Scientist: This site on thiamine-phosphate synthase from Erythrobacter litoralis mixes greasy side chains with charged ones, across strands, loops and helices. How can a 94-residue minibinder cover the former without stranding the latter away from water?

The target sequence is MAETEIPTQLYLISPLDVRGGFPQRLERALEAGRGVVTAFQFRVKGIDQHEAARLAEPLQAICAAHDVAFVVNDSIALAKRLKADGVHLGQDDGSPKEAREQLGREAQIGVTCHASRHLAMEAGEAGADYVAFGAFFDSATKDKGDAEQPTLELLEWWSQVFEIPCVAIGGITPDNCQPLIEAGADFLAVSGAVWSGDERAAVQAFAEQIAAA

The starting binder is EDEDDDDDDDDGNNKKWFRYFRKIYEDESYYVKFEKRSKKLDFAFEFLIEMMEQIKKNGGKISETDQKELGFLGNILDAYSKKAEELLEKILKQ

The two are predicted to dock like this:
């Protein structure tokens, strides 16, 4: 009987548009997710770095107030400017070594590894603090042709063999997340399931699924 | 010598979100920590055996990818063994 296992945690990813009332929505989500939500990724596109920083600052403050890690997507430079808690890198966004040089020893560096054992092992060797596998349930991934979908076996293998945390991402909802938790996902990365409706209710539904596991 | 704030840990990082994760682990007894490390070591060896079996099925050919993965896995096995030994030493000093 495993009496002391650390439960799966929730990793919120922002919508692409965080203007308007989104800071209040984030605060509600973090309040509802106390003890379960531990990270938030700022993910916006098509804006200059000054505007990105302006939009990020209130969200970063809200995350700090709730003891939630603030992670910047793609841009090492923006993460450095904001003194973010971490950066999340795709395969074309620079290396973990470059991010570590710019951000220092305290930064959390994550890497998108898709469905690839090899990319995940390379990321770990390069100094990533977490690896992300996806997309598990994203219909947009299937619409883009030959992108491979990760298996539950990939999560099981990673979580059994390695100490570096793994994040499951892509189309995750309260209704489909249990197999990922059981397979050993350390984090569930979610966006649409939380932001497309009532964020408080969605976060609570995820928390119920994590508690039931 | 058994101070809670000993920072000779080789991973050396206190990270904000891993601080919650690491704090939970650090509150566990050395026996629980040792058991978890031993399970990781077991799984790492199982993976090594599976890789070697696959190499045999491929006629003993070791690809460039296999070489890199075997190298990293070797480092992982060394790290897990070192951590397990350190935990055993702490258990014996209790």
């Amino acid at each position: 009987m495993a009496e002391t296992e650390i439960p799966t945690q929730l990793y919120l990813i922002s919508p692409l548009d965080v203007r308007g009332g989104f800071p209040q929505r984030l605060e509600r989500a973090l309040e509802a997710g106390r003890g379960v939500v531990t990270a938030f990724q700022f993910r916006v596109k098509g804006i200059d770095q000054h505007e990105a920083a302006r939009l990020a600052e209130p969200l970063q403050a809200i995350c700090a107030a709730h003891d939630v890690a603030f992670v910047v997507n793609d841009s090492i430079a923006l993460a450095k400017r904001l003194k973010a808690d971490g950066v999340h890198l795709g395969q074309d966004d620079g290396s973990p070594k470059e991010a570590r040089e710019q951000l220092g020893r305290e930064a959390q560096i994550g890497v998108t590894c898709h469905a690839s054992r090899h990319l995940a092992m390379e990321a770990g060797e390069a100094g990533a603090d977490y690896v992300a596998f996806g997309a598990f349930f994203d219909s947009a991934t299937k619409d883009k042709g030959d992108a491979e979908q990760p298996t539950l076996e990939l999560l099981e293998w990673w979580s059994q063999v390695f100490e570096i945390p793994c994040v499951a991402i892509g189309g995750i909802t309260p209704d489909n997340c249990q197999p990922l938790i059981e397979a050993g996902a350390d984090f569930l990365a979610v966006s649409g399931a939380v932001w497309s409706g009532d964020e408080r209710a969605a976060v609570q539904a995820f928390a119920e699924q994590i508690a039931a596991a | 010598e058994d101070e809670d704030d000993d920072d000779d840990d080789d991973d050396g990082n206190n990270k904000k979100w891993f601080r919650y994760f690491r704090k939970i682990y650090e509150d566990e007894s050395y026996y629980v920590k040792f058991e978890k490390r031993s399970k990781k070591l077991d799984f790492a060896f199982e993976f090594l055996i599976e890789m070697m079996e696959q190499i045999k099925k491929n006629g003993g050919k070791i690809s460039e990818t296999d070489q890199k993965e075997l190298g990293f896995l070797g480092n992982i096995l060394d790290a897990y063994s070192k951590k397990a030994e350190e935990l055993l030493e702490k258990i014996l000093k209790q």

Colleague: Each mutant is compared with the incumbent, the best design so far. All the structures and binding changes here are computational predictions, not observations.

Scientist: Take binder replacements T65S and E69H. Both original residues, in helix 4, touch target H118; E69 hydrogen-bonds to it and also meets M121.

Colleague: The pair is predicted to be strongly deleterious. No reliable bound arrangement emerges, so neither new contacts nor blame can be assigned.

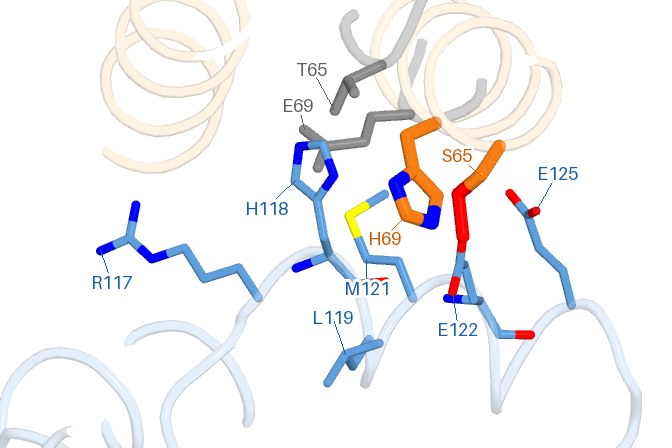
Binder replacements E69H and T65S near target H118 and M121, with old side chains gray, new ones orange and target residues blue. Here and below, any dashes link polar atoms that lie close in one sampled model; a bond that most other predictions lack is treated as absent in the text.

Scientist: What about F43H with I76V? F43, in helix 3, rests against target Q160 and V161, and I76, in helix 4, against target F162.

Colleague: They are predicted to strengthen binding, and both carry forward. Each keeps its partners, while binder E50 gains a salt bridge to target R117. Histidine may suit the partly polar surroundings, but its effect cannot be separated from valine's.

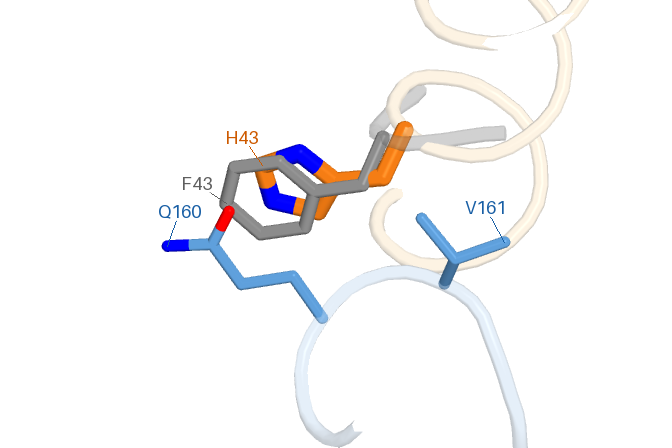
Binder F43H beside target Q160 and V161.

Scientist: And K15M with E69L? Loop residue K15 forms a salt bridge with target D129, touches Q108 and lies near the like-charged R100. E69 hydrogen-bonds to target H118.

Colleague: Binding is predicted to weaken greatly. M15 finds no lasting partner, and L69 touches target H118 and M121 without the hydrogen bond. The binder moves, and its W17 loses part of its seat. Losing those polar links may outweigh any relief from repulsion.

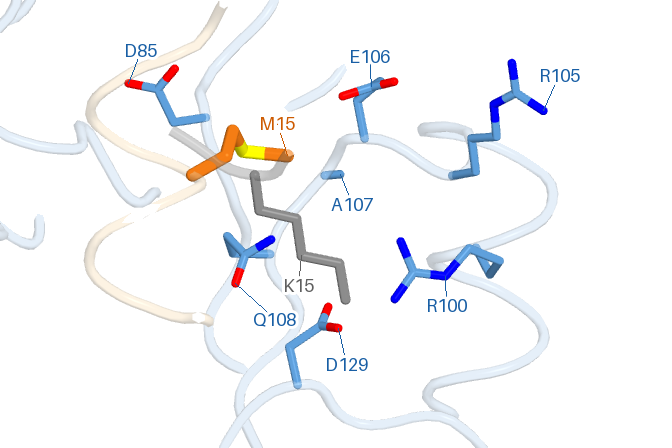
Binder K15M near target R100, Q108 and D129.

Scientist: Consider W17M with T65K. W17 reaches from the loop to target Y11, A39, A69, Q108, Y130 and F187, while T65 touches target H118.

Colleague: This mutant is predicted to be highly beneficial and becomes the incumbent. M17 keeps those partners except A69, with its backbone hydrogen-bonded to target Q108, and K65 still meets H118. Binder R19, Y20 and F21 gain contacts. Flexible methionine may let its neighbors settle, though K65 could also contribute.

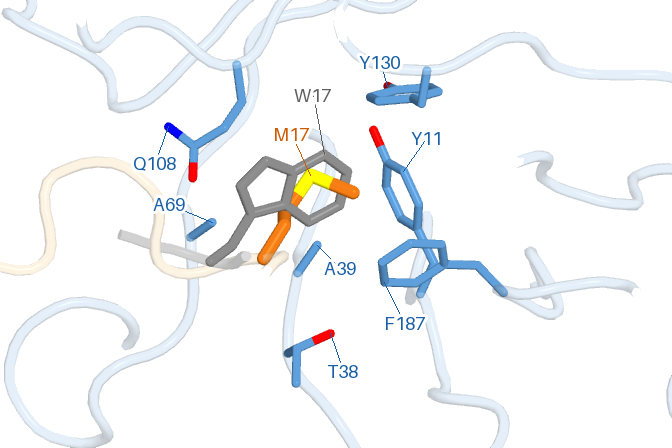
Binder W17M among target Y11, A39, Y130 and F187.

Scientist: How do N14R and K15R fare? N14 touches target E106, and K15 pairs with target D129.

Colleague: The prediction is weaker binding. R14 has no stable contact, R15 only grazes target R105 and E106, and binder M17 and R19 lose hydrogen bonds. Positive charge alone seems insufficient; lysine's shape may matter too.

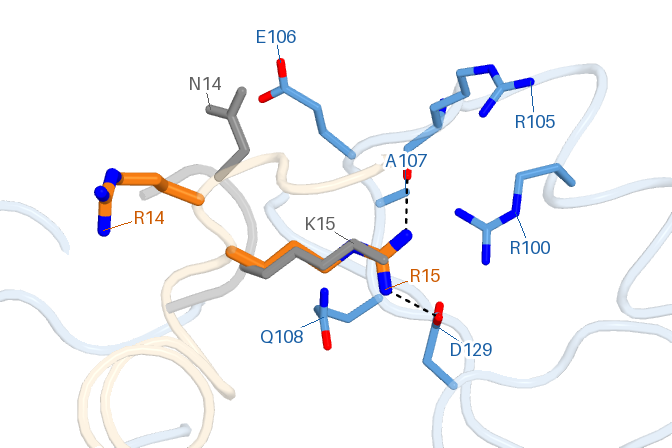
Binder K15R and N14R near target R105, E106 and D129.

Scientist: Suppose we combine M17S and E28Y. M17 occupies the hydrophobic patch around target Y11, Y130 and F187, whereas loop residue E28 just brushes target T4.

Colleague: That is predicted to be deleterious. S17 loses hold of the patch, Y28 only skims target T4, E5 and I6, and the binder repositions, breaking its K16 salt bridge to target D85. Serine is probably too small and polar here.

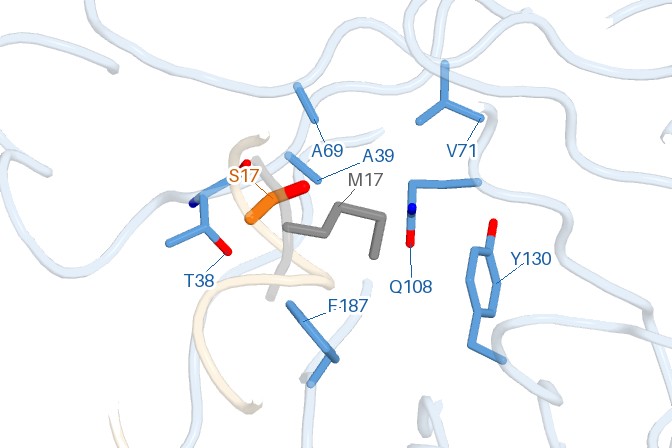
Binder M17S near target A39, Y130 and F187.

Scientist: What of D4Y with E28P? D4, in helix 1, has no lasting target contact, and E28 has only its light touch on target T4.

Colleague: A large loss of binding is predicted. Neither new residue engages the target, and binder R19 loses its hydrogen bond to the backbone of target D67. The contacts hardly explain so large a change; proline might distort the loop.

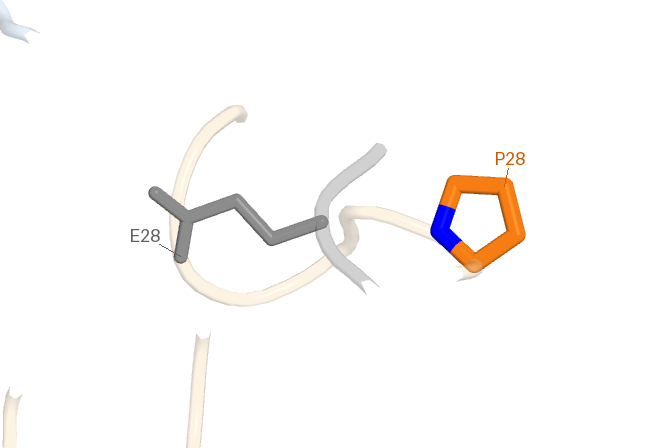
Binder E28P, with the old binder overlaid on the new pose and no target residue close enough to draw.

Scientist: Then F72Y with E85D, both in helix 4? F72 lies across target M121, G124, E125 and F162, while binder E85 has no regular partner.

Colleague: These are predicted to be beneficial, and both join the incumbent. Y72 keeps the same neighbors, binder D85 stays off the target, and binder I24 gains target P7. A hydroxyl may suit this partly polar surface, but no new hydrogen bond appears, so the cause is uncertain.

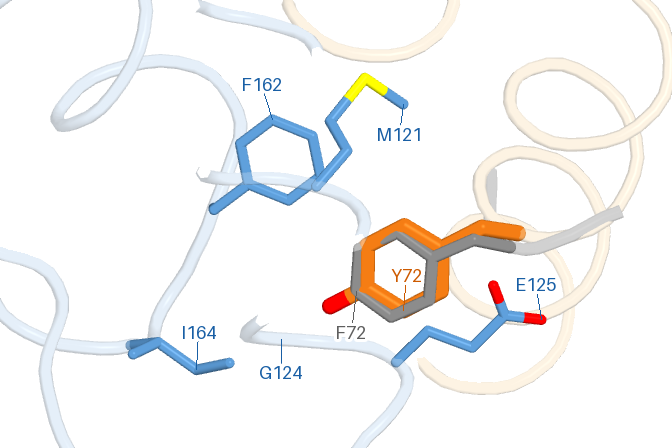
Binder F72Y against target M121, G124, E125 and F162.

Scientist: Take F18V with F21W. Loop residue F18 covers target Q108, D129, Y130, P165 and F187. F21, in helix 2, meets target I6, P7, D186 and F187.

Colleague: Together they are predicted to weaken binding. V18 only grazes target Q108 and P165, while W21 trades P7 for P165. Losing the broad ring at 18 is the likelier cause.

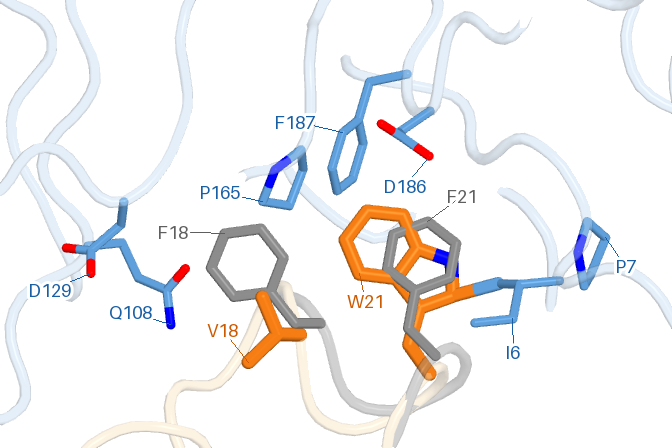
Binder F21W and F18V near target I6, Q108, P165 and F187.

Scientist: How about H43Y with Y72K? H43 touches target Q160 and V161, and Y72 spans target M121 to F162.

Colleague: The effect is predicted to be severely deleterious. Y43 keeps only target Q160. K72 gains a salt bridge to target E125 but leaves G124 and F162, and the binder's distant M17 loses its hydrogen bond. An exposed ion pair may be poor compensation for aromatic packing.

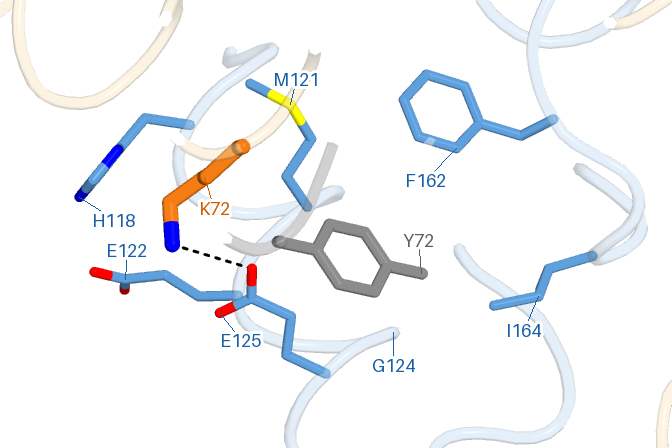
Binder Y72K near target M121, E125 and F162.

Scientist: And K16Q with K65L? Loop residue K16 touches target A69 and forms a salt bridge with target D85. K65 lies against target H118.

Colleague: Predicted binding falls sharply. Q16 makes only glancing contact with target D85 and E106, and binder K15 loses contacts too. Since L65 still meets target H118, I suspect the missing charge at 16 loosens the loop.

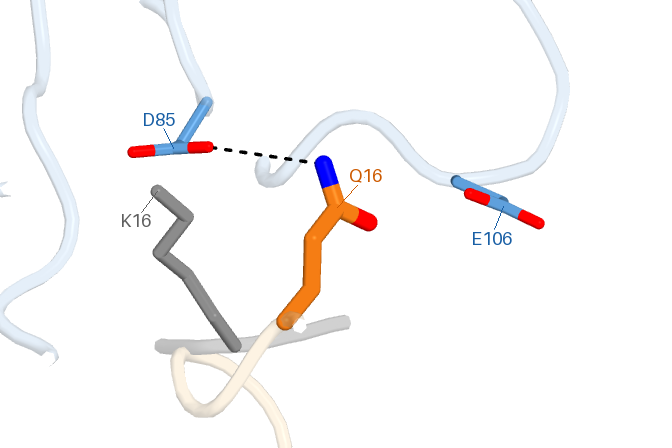
Binder K16Q near target D85 and E106, with the old binder overlaid on the new pose.

Scientist: What happens with E50D and K68F? E50, in helix 3, forms a salt bridge with target R117, as K68, in helix 4, does with target E122.

Colleague: They are predicted to be neutral, so the incumbent stays. The shorter D50 disengages, while F68 lies along target H118, M121, E122 and E125. Either those bridges contribute little or the new packing offsets their loss.

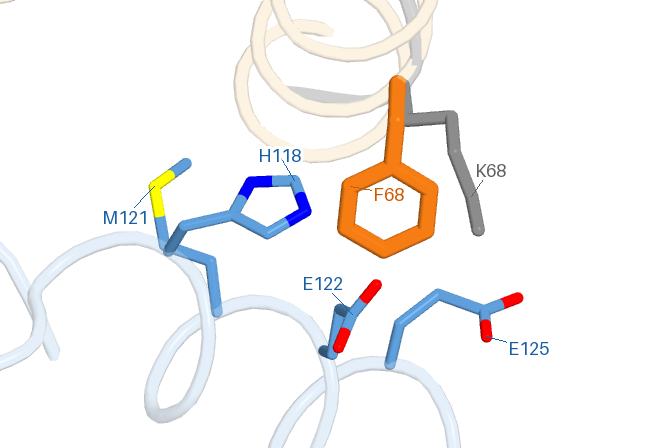
Binder K68F beside target H118, M121, E122 and E125.

Scientist: Consider K15Q with E69W. K15 touches target E106 and Q108 and pairs with D129; E69 contacts target H118 and M121.

Colleague: This is predicted to weaken binding drastically, leaving no trustworthy placement for the binder. Lost charge at 15 or added bulk at 69 could be responsible, but that is conjecture.

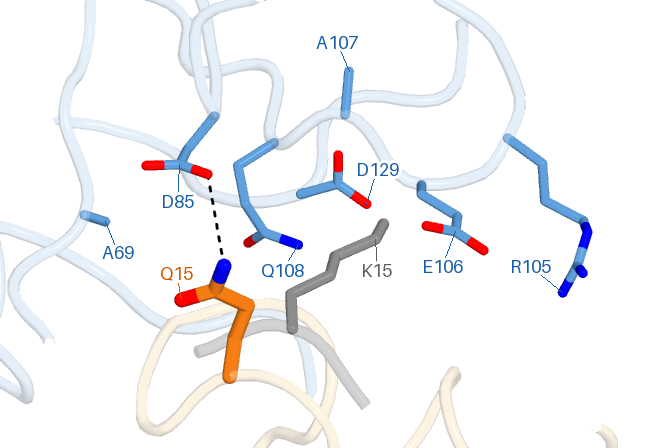
Binder K15Q near target E106, Q108 and D129.

Scientist: And K15Y with E50D, where the original residues pair with target D129 and R117 respectively?

Colleague: The combination is predicted to be very deleterious. Neither new residue holds the target, and binder K16, M17 and F18 all lose interactions, although binder E69 now pairs with target R117. E50D was tolerated alongside K68F, which points toward K15Y as the trouble.

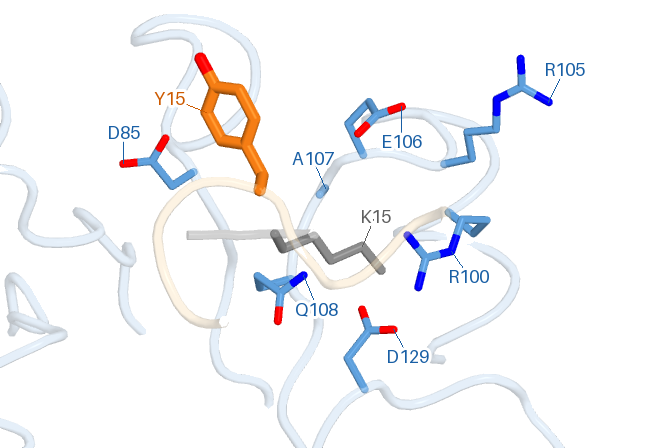
Binder K15Y near target R100, Q108 and D129.

Scientist: What about Y20H with E69S? Y20, in helix 2, touches target Q9, G35 and T38. E69 has its hydrogen bond to target H118.

Colleague: Predicted binding is essentially unchanged, and neither is kept. H20 meets target P7 and Q9, and S69 retains only M121. The hydrogen bond therefore looks dispensable, at least here. Earlier losses involving 69 may reflect bulkier side chains or the accompanying replacements.

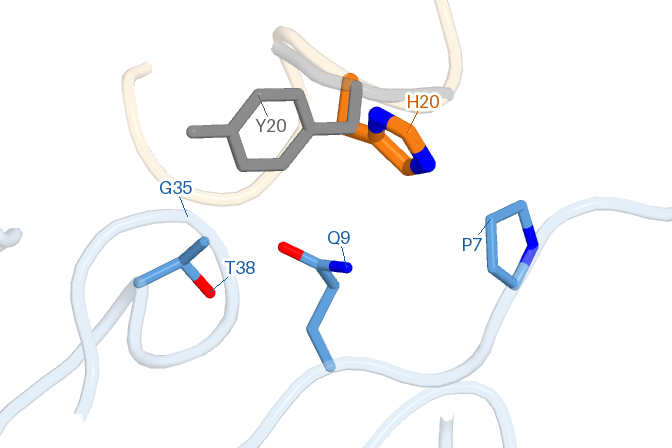
Binder Y20H near target P7, Q9, G35 and T38.

Scientist: Take V32I with E50F, both in helix 3. V32 has no persistent target contact, and E50 pairs with target R117.

Colleague: Those are predicted to be deleterious. I32 stays uninvolved and F50 only brushes target R117, which pairs with binder E69 instead. Binder F47 slips from target V161. Since D50 gave up the bridge without net cost in one mutant, disturbed packing may be the better explanation.

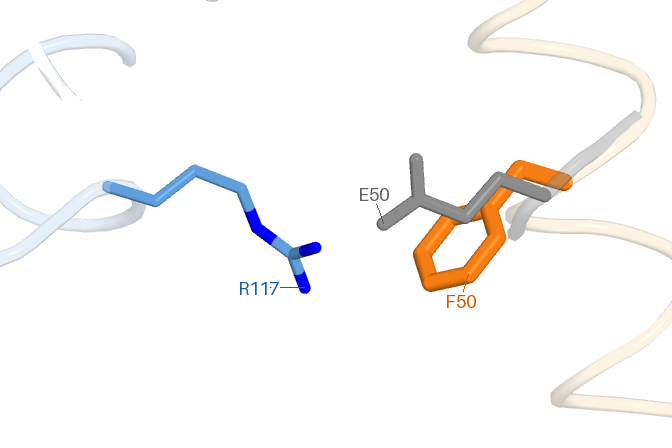
Binder E50F beside target R117.

Scientist: How do F21M and K68S fare? F21 meets target I6, P7, D186 and F187, and K68 pairs with target E122.

Colleague: The predicted effect is neutral, leaving the incumbent in place. M21 trades target P7 for P165, and S68 just skims E125. Another sizeable hydrophobic residue seems acceptable at 21, and the salt bridge at 68 again appears optional.

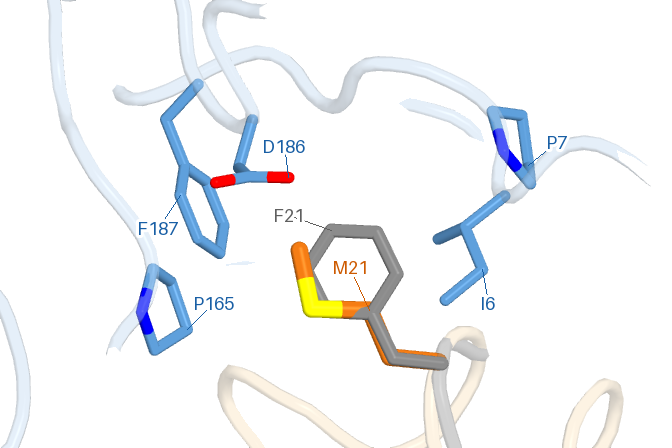
Binder F21M near target I6, P165, D186 and F187.

Scientist: And M17Q with E28I? M17 sits against target Y11, A39, Y130 and F187, while E28 lightly touches target T4.

Colleague: Much weaker binding is predicted. Q17 leaves the patch, I28 still only brushes target T4, and the binder moves, costing its K15 contacts. Glutamine is close to methionine in size, so polarity is a plausible cause, although position 28 changes in both mutants that make 17 polar.

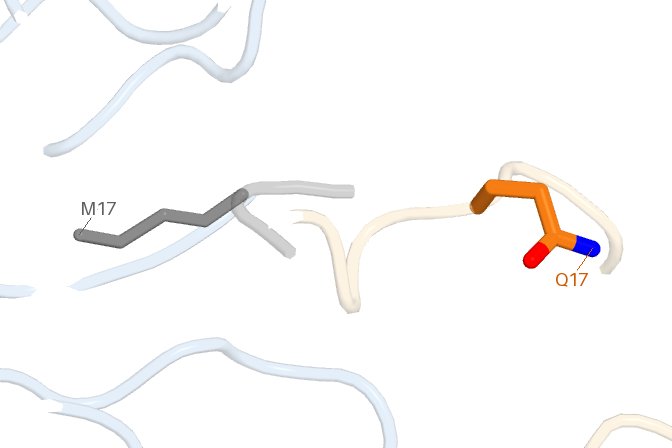
Binder M17Q, with the old binder overlaid on the new pose and no target residue close enough to draw.

Scientist: Which design is best overall?

Colleague: The one carrying W17M, F43H, T65K, F72Y, I76V and E85D. It is predicted to bind far better than the starting binder, with a confidently modelled interface.

Its sequence is EDEDDDDDDDDGNNKKMFRYFRKIYEDESYYVKFEKRSKKLDHAFEFLIEMMEQIKKNGGKISEKDQKELGYLGNVLDAYSKKADELLEKILKQ

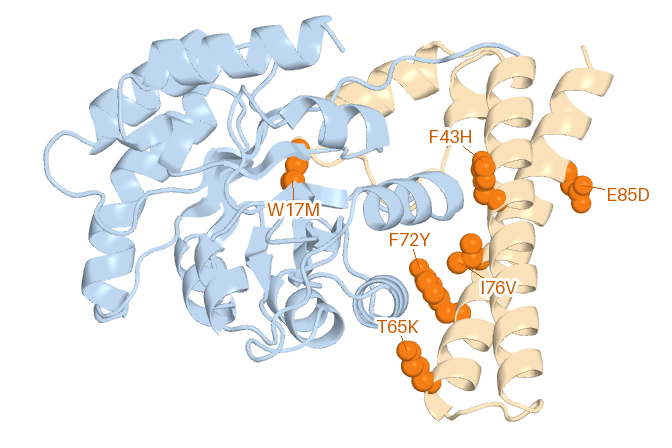
The whole final complex, with the target pale blue, the binder pale orange and side chains that differ from the start as orange spheres.

Scientist: So what does this target want from a binder?

Colleague: The predictions favor a loop held by both charge and hydrophobic packing: lysines at binder 15 and 16 for target D129 and D85, methionine at 17 against target Y11, Y130 and F187, and phenylalanine at 18 over target P165. Nearby, binder 21 accepts phenylalanine or methionine.

Along the helices, they favor an aromatic ring at binder 72, preferably tyrosine, across target M121 and F162. The best design also has H43 by target Q160 and V161, K65 by target H118 and V76 by target F162. Binder 69 accepts glutamate or serine, and the salt bridges from 50 and 68 look negotiable.

They argue against replacing either loop lysine, making 17 polar, shrinking 18, or trading the ring at 72 for a charge. Large rings at 50 or 69 and proline at 28 are also suspect. Because every replacement comes paired with another, these preferences for individual positions remain inferences.